# Designing a minibinder against endoribonuclease YbeY

How can a small helical protein cover a surface that mixes oily side chains, charges and exposed backbone? This site on endoribonuclease YbeY from Betaproteobacteria offers nonpolar and aromatic residues on strands and a helix, beside a loop rich in hydrogen-bonding groups. Covering nonpolar surface generally helps binding, while burying polar groups without partners carries a cost.

Target sequence: MINPLSVPNYSLEITLQFSSPTLQKKWAPKLPIRRVKKWVQSSLEGPAEFTLLFVGNAQSRKLNQTYRNQDHATNVLTFSLDLPSSKNPKTCADLIFCIPVINQEARAQKKDPIKHLTHLIIHGVLHAQGYDHENTKQASDGKPRNRYLKKTGY

Starting binder, 63 residues: MTDKEFEKVLENLIKILEKSENPDKFVVDFILSRAYKILYRYSGNKEKYEKLKELAEKFAKAE

Here is the predicted structure of the unmutated complex.
């Protein structure tokens, strides 16, 4: 049993990237790095490095088609950089968030888009660390599980 | 990571790029960025890093 008040404060590096200046101008002010790190830190089980890439429908669709042979945008794609024989068990992953899909999901669930995105960020971080959590009601049924590429053959 | 495992990662990335008839620039950039992060993290084969950079330049020009 883990006491949240005594959980170690693991080393965490986060890079935020946006696929266009338009997305960056609109969304970067809503995602200050200090707050994003706070959200992620509570979910860490060890040292970690994440790149959070925020994209539109076209970019999400292209990646989903390339890696999963599915020609549609999806809310989150996870690309692990960890290999089984890693000497340093630091979790490294790229998490790709499709802003338009996430907005659509938030609207359908009558939920604040930033709260929905925050939930998806935490869920993606947990998945990148090896947890297979059932989606909350806020996430699309089956989509997040099918969009994570933790077991890619790279 | 062994050099053999790293070579497989690079070979798979190259196959994806070569398989695409008209690879999209965003996808190419993402694939190469991911390969670069893996190389940097594991300090793999320097010659294969240079080959990856060369392929990136070719695909960026081919559009």

The structures here are computed models, and every effect on binding is a prediction drawn from them, not a measurement. Each design makes substitutions in the current lead, the best binder so far, and is compared with it.

## Design 1: Met1→Ser and Glu5→Asp

What do shorter side chains do at the binder's N-terminus?

Prediction: The calculation is essentially indifferent, and the starting binder remains the current lead. Position 1 only grazes the target either way. Asp5 keeps the hydrogen bond to target Ser85, adds one to its backbone and touches target Leu83, without evident benefit.

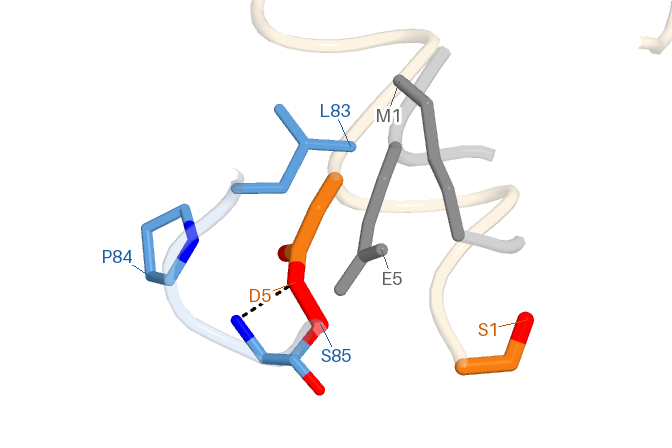
Glu5→Asp and Met1→Ser near target Leu83, Pro84 and Ser85, with old side chains gray, new ones orange and target residues blue. These views use one predicted model apiece and draw its polar contacts as dashes; the text goes by what most predictions agree on, which may be fewer bonds.

## Design 2: Lys37→Gln and Tyr42→Trp

How does helix 2 respond to losing a charge and enlarging a ring?

Prediction: The pair is disfavored and yields no reliable pose. In the current lead, Lys37 hydrogen-bonds to target Thr51 and forms a salt bridge with Asp94, while Tyr42 bonds to the target backbone at Leu81 and Leu83. Glutamine lacks the charge and tryptophan the hydroxyl, so either could be responsible.

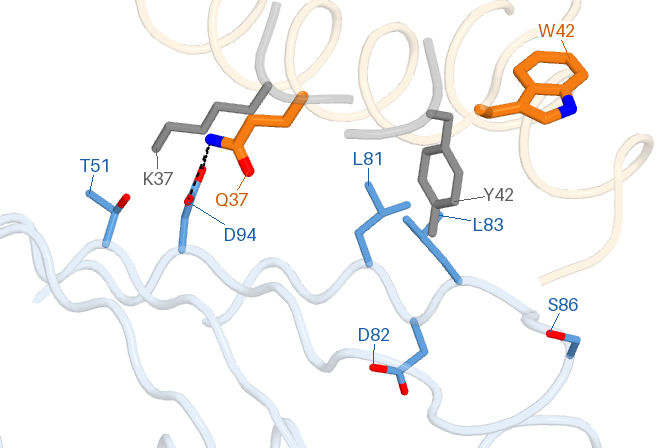
Tyr42→Trp and Lys37→Gln with target Thr51, Leu81, Leu83 and Asp94.

## Design 3: Glu5→Ser and Phe26→Met

Can serine and methionine stand in for an acid and an aromatic ring?

Prediction: The calculation disfavors this design, leaving its placement uncertain. Serine may not reach target Ser85 as Glu5 does, and flexible methionine may fit target Gln59 and Leu63 less well than Phe26.

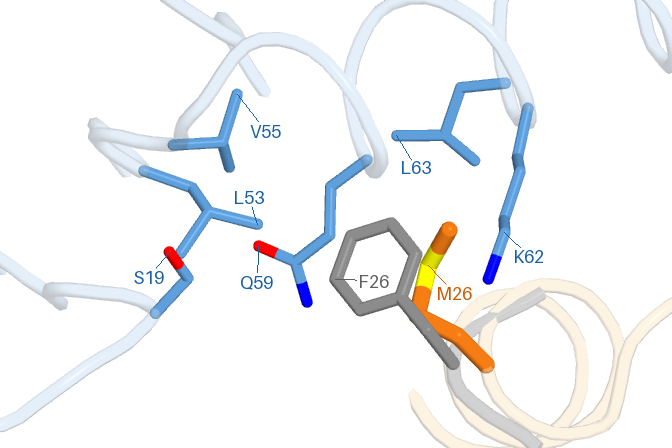
Phe26→Met among target Leu53, Val55, Gln59 and Leu63.

## Design 4: Asp24→Trp and Tyr42→Phe

What if two polar contacts become more hydrophobic?

Prediction: This is strongly disfavored, with no dependable model of the complex. Tryptophan cannot reproduce the salt bridge from the binder's loop to target Lys62, and phenylalanine lacks Tyr42's hydroxyl for bonding to the target backbone. Their separate costs are unknown.

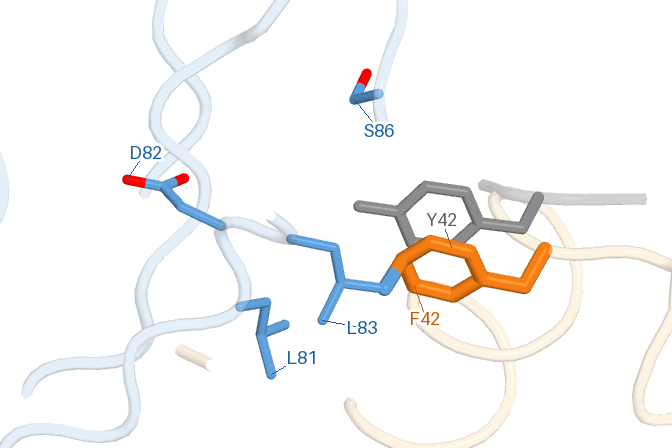
Tyr42→Phe beside target Leu81, Asp82, Leu83 and Ser86.

## Design 5: Ile16→Val and Arg34→Ser

What follows from trimming side chains on helices 1 and 2?

Prediction: The trimmed binder is disfavored, and its pose is unresolved. Ile16 makes only marginal contact, but Arg34 lies against target Phe79, Leu81 and Tyr154 and bonds to the backbone of Ser80. Serine plausibly leaves that patch uncovered.

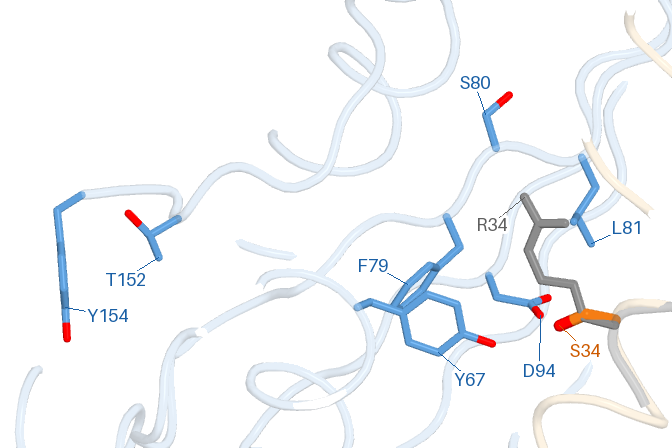
Arg34→Ser with target Phe79, Ser80, Leu81 and Tyr154.

## Design 6: Arg34→Leu and Ile38→Leu

How do leucines fare on neighboring turns of helix 2?

Prediction: The calculation favors them, and both enter the current lead. Leu34 gives up arginine's hydrogen bond and, like Leu38, rests against target Leu81. Elsewhere, binder Glu5, Leu13 and Phe26 gain contacts with target Leu83, Tyr67 and Val55, respectively. Leucine may suit this oily patch better than charged arginine or small serine, though neither substitution is tested alone.

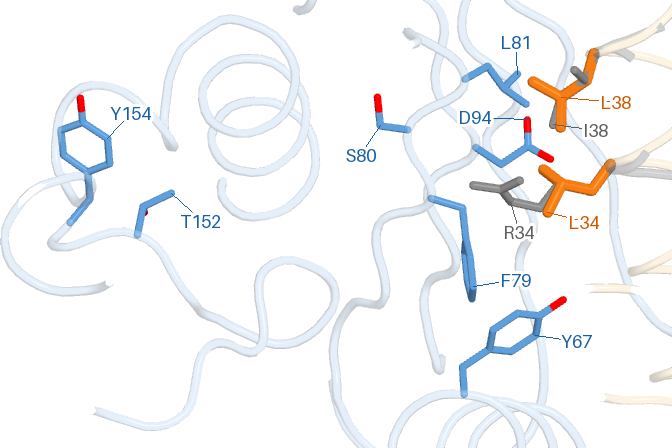
Arg34→Leu and Ile38→Leu with target Phe79, Ser80, Leu81 and Tyr154.

## Design 7: Met1→Ser and Val9→Ala

Does shrinking residues at the interface's edge matter?

Prediction: This design is strongly favored and becomes the current lead. Ser1 has no lasting target contact, and Ala9 on helix 1, like valine, merely brushes target Leu83. Binder Leu34 switches from target Leu81 to Phe79. These small differences do not explain so large a gain.

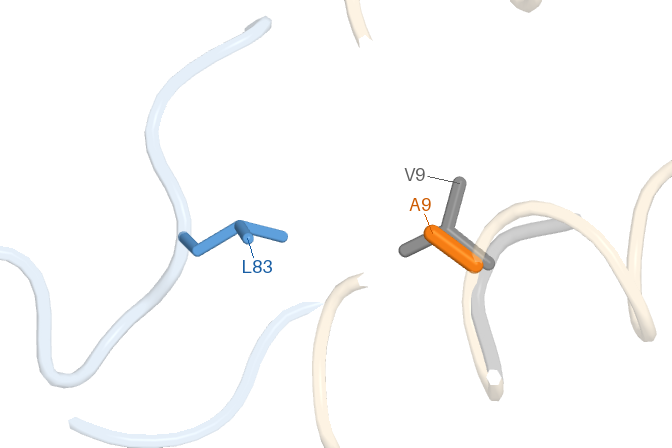
Val9→Ala near target Leu83.

## Design 8: Asp24→Tyr and Arg41→Tyr

Can tyrosines take over from charged residues?

Prediction: They are strongly disfavored, and no trustworthy pose emerges. Asp24 pairs with target Lys62, while Arg41 on helix 2 pairs with target Asp82 and bonds to the backbone of Leu81 and Lys90. Losing these charge pairs is a likely cause.

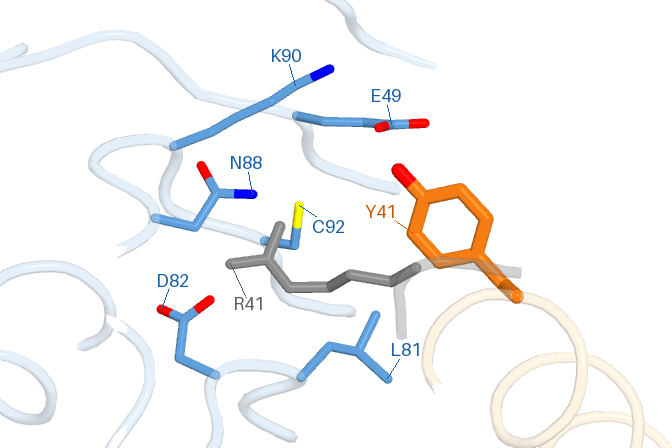
Arg41→Tyr, overlaid on the earlier pose, with target Leu81, Asp82, Asn88, Lys90 and Cys92.

## Design 9: Val27→Ile and Leu38→Ile

How sensitive is helix 2 to aliphatic shape?

Prediction: The calculation strongly disfavors this pair. Ile27 keeps contact with target Lys62 but trades Thr66 for Leu63, and Ile38 still meets target Leu81. Farther away, binder Thr2 and Glu5 lose packing against target Ser85, suggesting that small shape changes can affect the distant loop contacts.

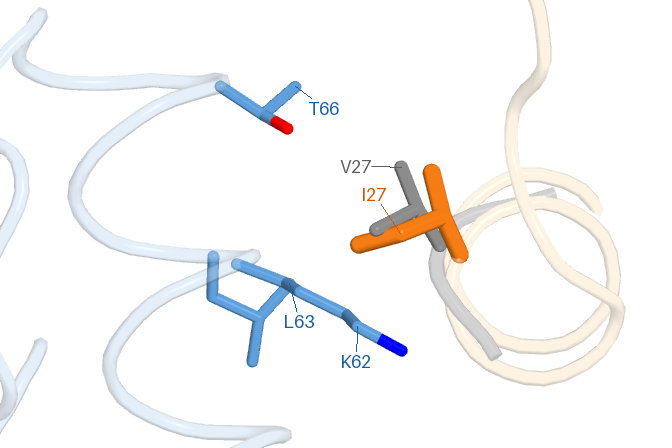
Val27→Ile against target Lys62, Leu63 and Thr66.

## Design 10: Glu5→Asp and Phe26→Ala

What happens with a shorter acid and a ring removed?

Prediction: The result is strongly disfavored and cannot be placed reliably. Phe26 covers target Leu53, Val55, Gln59 and Leu63, a surface alanine cannot span. Glu5 now engages target Leu83, Pro84 and Ser85, so shortening it may also contribute.

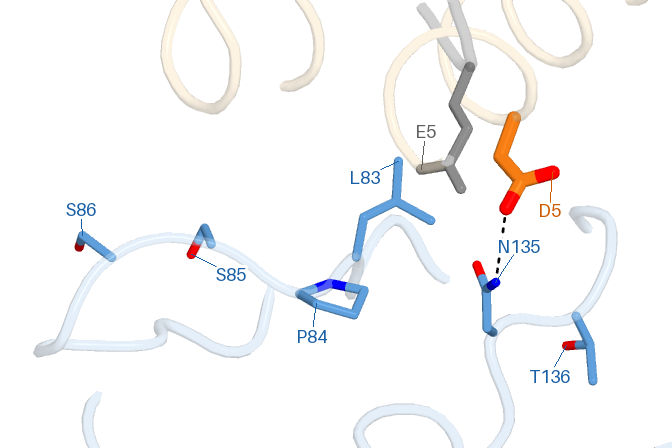
Glu5→Asp beside target Leu83, Pro84, Ser85 and Ser86.

## Design 11: Ile16→Met and Phe26→Ile

Do other nonpolar side chains suit these positions?

Prediction: This combination is strongly disfavored, with an uncertain binding geometry. In the current lead, Ile16 touches target Tyr67 and Phe26 bridges the target's strand and helix. Together with designs 3 and 10, this suggests that position 26 prefers a ring, although each includes another substitution.

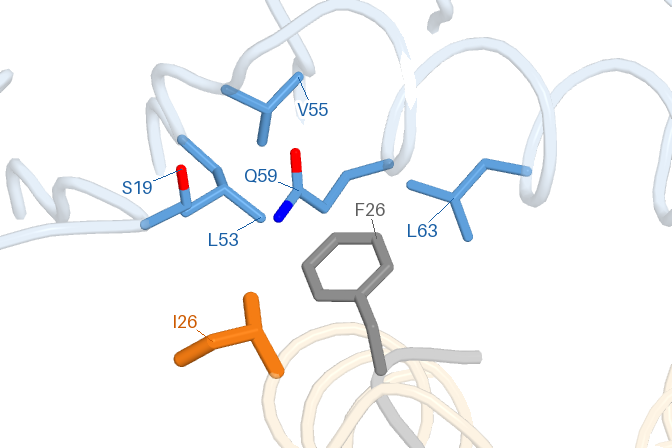
Phe26→Ile among target Leu53, Val55, Gln59 and Leu63.

## Design 12: Val27→Leu and Arg41→Lys

What do a longer aliphatic residue and a different cation bring to helix 2?

Prediction: The pair is favored by the calculation and is carried forward. Leu27 retains valine's contacts with target Lys62 and Thr66. Lys41 keeps the salt bridge to target Asp82 and the backbone bond to Lys90, but releases Leu81. Binder Asp24 also loses its bridge to target Lys62. The contacts offer no clear explanation, though leucine's greater helix preference may help.

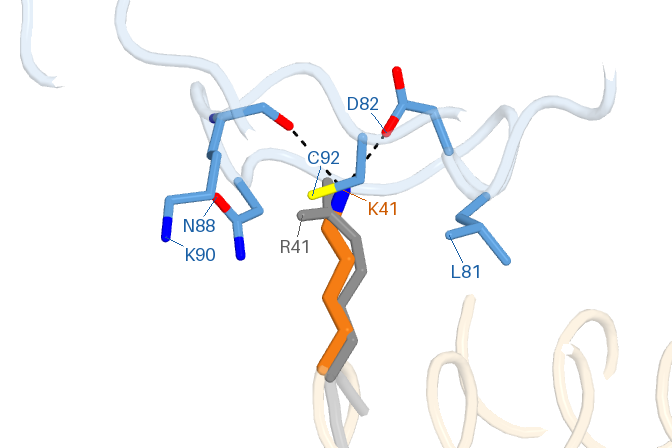
Arg41→Lys with target Leu81, Asp82, Asn88, Lys90 and Cys92.

## Design 13: Asn22→Gly and Ser43→Glu

Do the binder's loops influence the outcome?

Prediction: These substitutions are strongly disfavored and give no convincing pose. Neither original residue steadily touches the target, so direct contacts do not explain it. Glycine's flexibility or the added charge might disturb the loops.

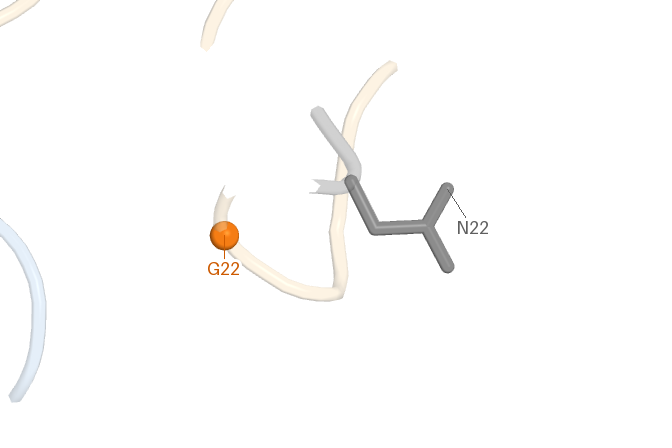
Asn22→Gly, overlaid on the earlier pose, with no target residue close enough to draw.

## Design 14: Thr2→Val and Asn22→Gly

What if the loop glycine accompanies a nonpolar start to helix 1?

Prediction: The calculation strongly disfavors it, and the binder shifts. Thr2 rests against target Ser85 and Ser86, whereas Val2 finds no steady partner. Binder Glu5 also loses its backbone bond to target Ser85. Gly22 appears in the previous design too and may share the blame.

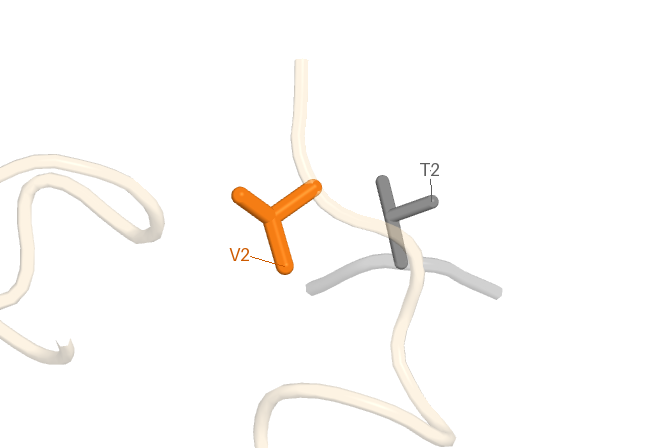
Thr2→Val, with the old binder overlaid on the new pose and no target residue nearby.

## Design 15: Glu5→Asp and Glu21→Lys

How does a shorter acid combine with a charge reversal in the binder's loop?

Prediction: The design is strongly disfavored, and its pose moves. Asp5 loses glutamate's hold on target Leu83, Pro84 and Ser85, and binder Thr2 leaves that loop too. Position 21 has no steady target contact in either form.

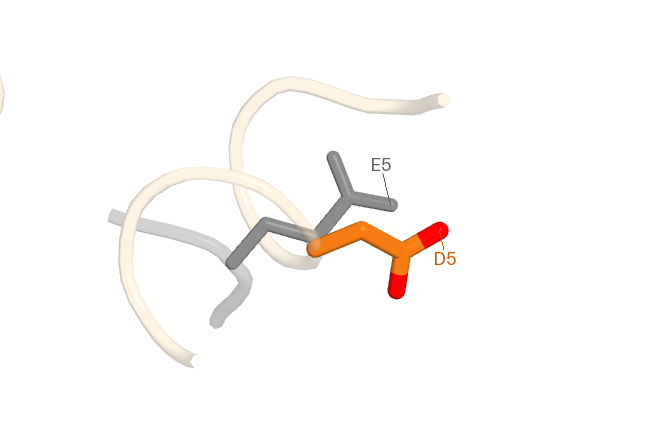
Glu5→Asp, with the old binder superimposed on the new pose and no target residue in drawing range.

## Design 16: Glu5→Asp and Ile16→Thr

What if the shorter acid instead accompanies a polar residue on helix 1?

Prediction: This too is strongly disfavored. The binder repositions, Asp5 disengages, and Thr16 gives up isoleucine's packing on target Tyr67, only skimming Thr66. Aspartate is tolerated in design 1, so glutamate's reach may matter only once the target loop is more closely engaged.

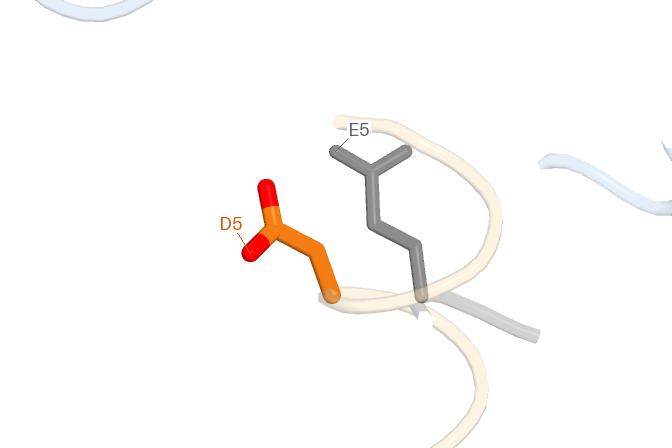
Glu5→Asp, with the old binder laid over the new pose and no target residue near enough to show.

## Design 17: Phe6→Tyr and Leu13→Gly

What comes of adding a hydroxyl and removing a side chain on helix 1?

Prediction: The calculation strongly disfavors the pair. In a shifted pose, Tyr6 meets target Phe79 and Leu81 and hydrogen-bonds to Asp94, whereas Phe6 hardly touches the target. However, Gly13 nearly loses target Tyr67, and Thr2 leaves the target loop. Glycine may also weaken the helix. New contacts alone do not guarantee improvement.

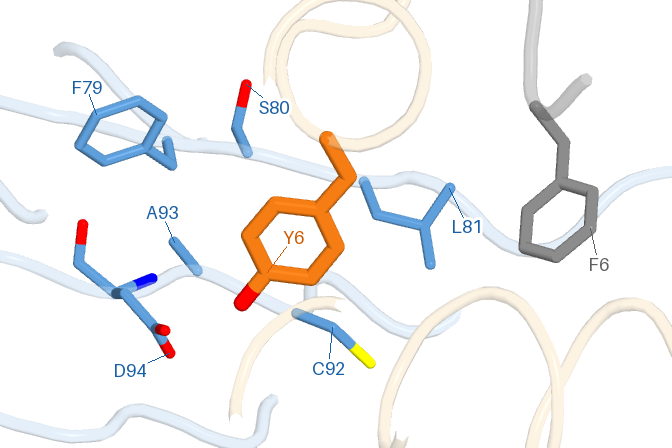
Phe6→Tyr, with the old binder overlaid on the new pose, near target Phe79, Ser80, Leu81 and Asp94.

## The final binder

Design 12 is the best overall, strongly favored over the start and modeled with a confident interface. It carries Met1→Ser, Val9→Ala, Val27→Leu, Arg34→Leu, Ile38→Leu and Arg41→Lys.

Final sequence: STDKEFEKALENLIKILEKSENPDKFLVDFILSLAYKLLYKYSGNKEKYEKLKELAEKFAKAE

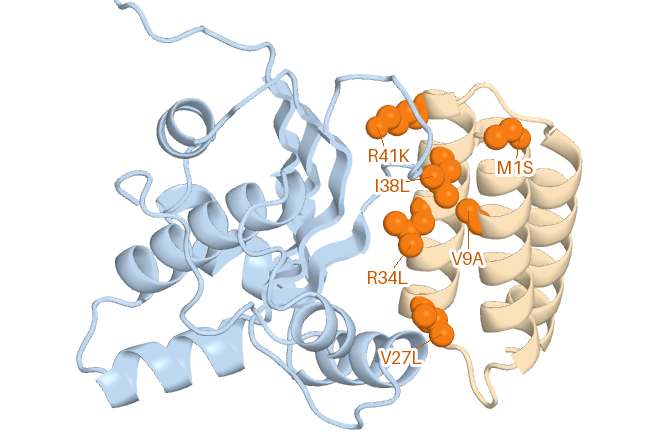
The final complex, with the target pale blue, the binder pale orange and side chains that differ from the start as orange spheres.

## What this target wants from a binder

The predictions favor a nonpolar face on binder helix 2. Aromatic Phe26 and Phe30 cover the region around target Leu53 and Leu63, although Phe30 is never varied. Leucines at 27, 34 and 38 meet target Thr66, Phe79 and Leu81, respectively. From helix 1, Leu13 and Ile16 cover target Tyr67.

Beside this face, the predictions favor matched polar groups: cations at binder positions 37 and 41 for target Asp94 and Asp82, Tyr42 for the target loop's backbone, and Thr2 and Glu5 around target Ser85. Small residues at binder positions 1 and 9 are favored together.

Disfavored designs replace the ring at 26, remove the charges at 37 or 41 or the hydroxyl at 42, put isoleucine at both 27 and 38, introduce glycine, or pull helix 1 off the target loop. Because the substitutions come in pairs, each single-position preference remains an inference.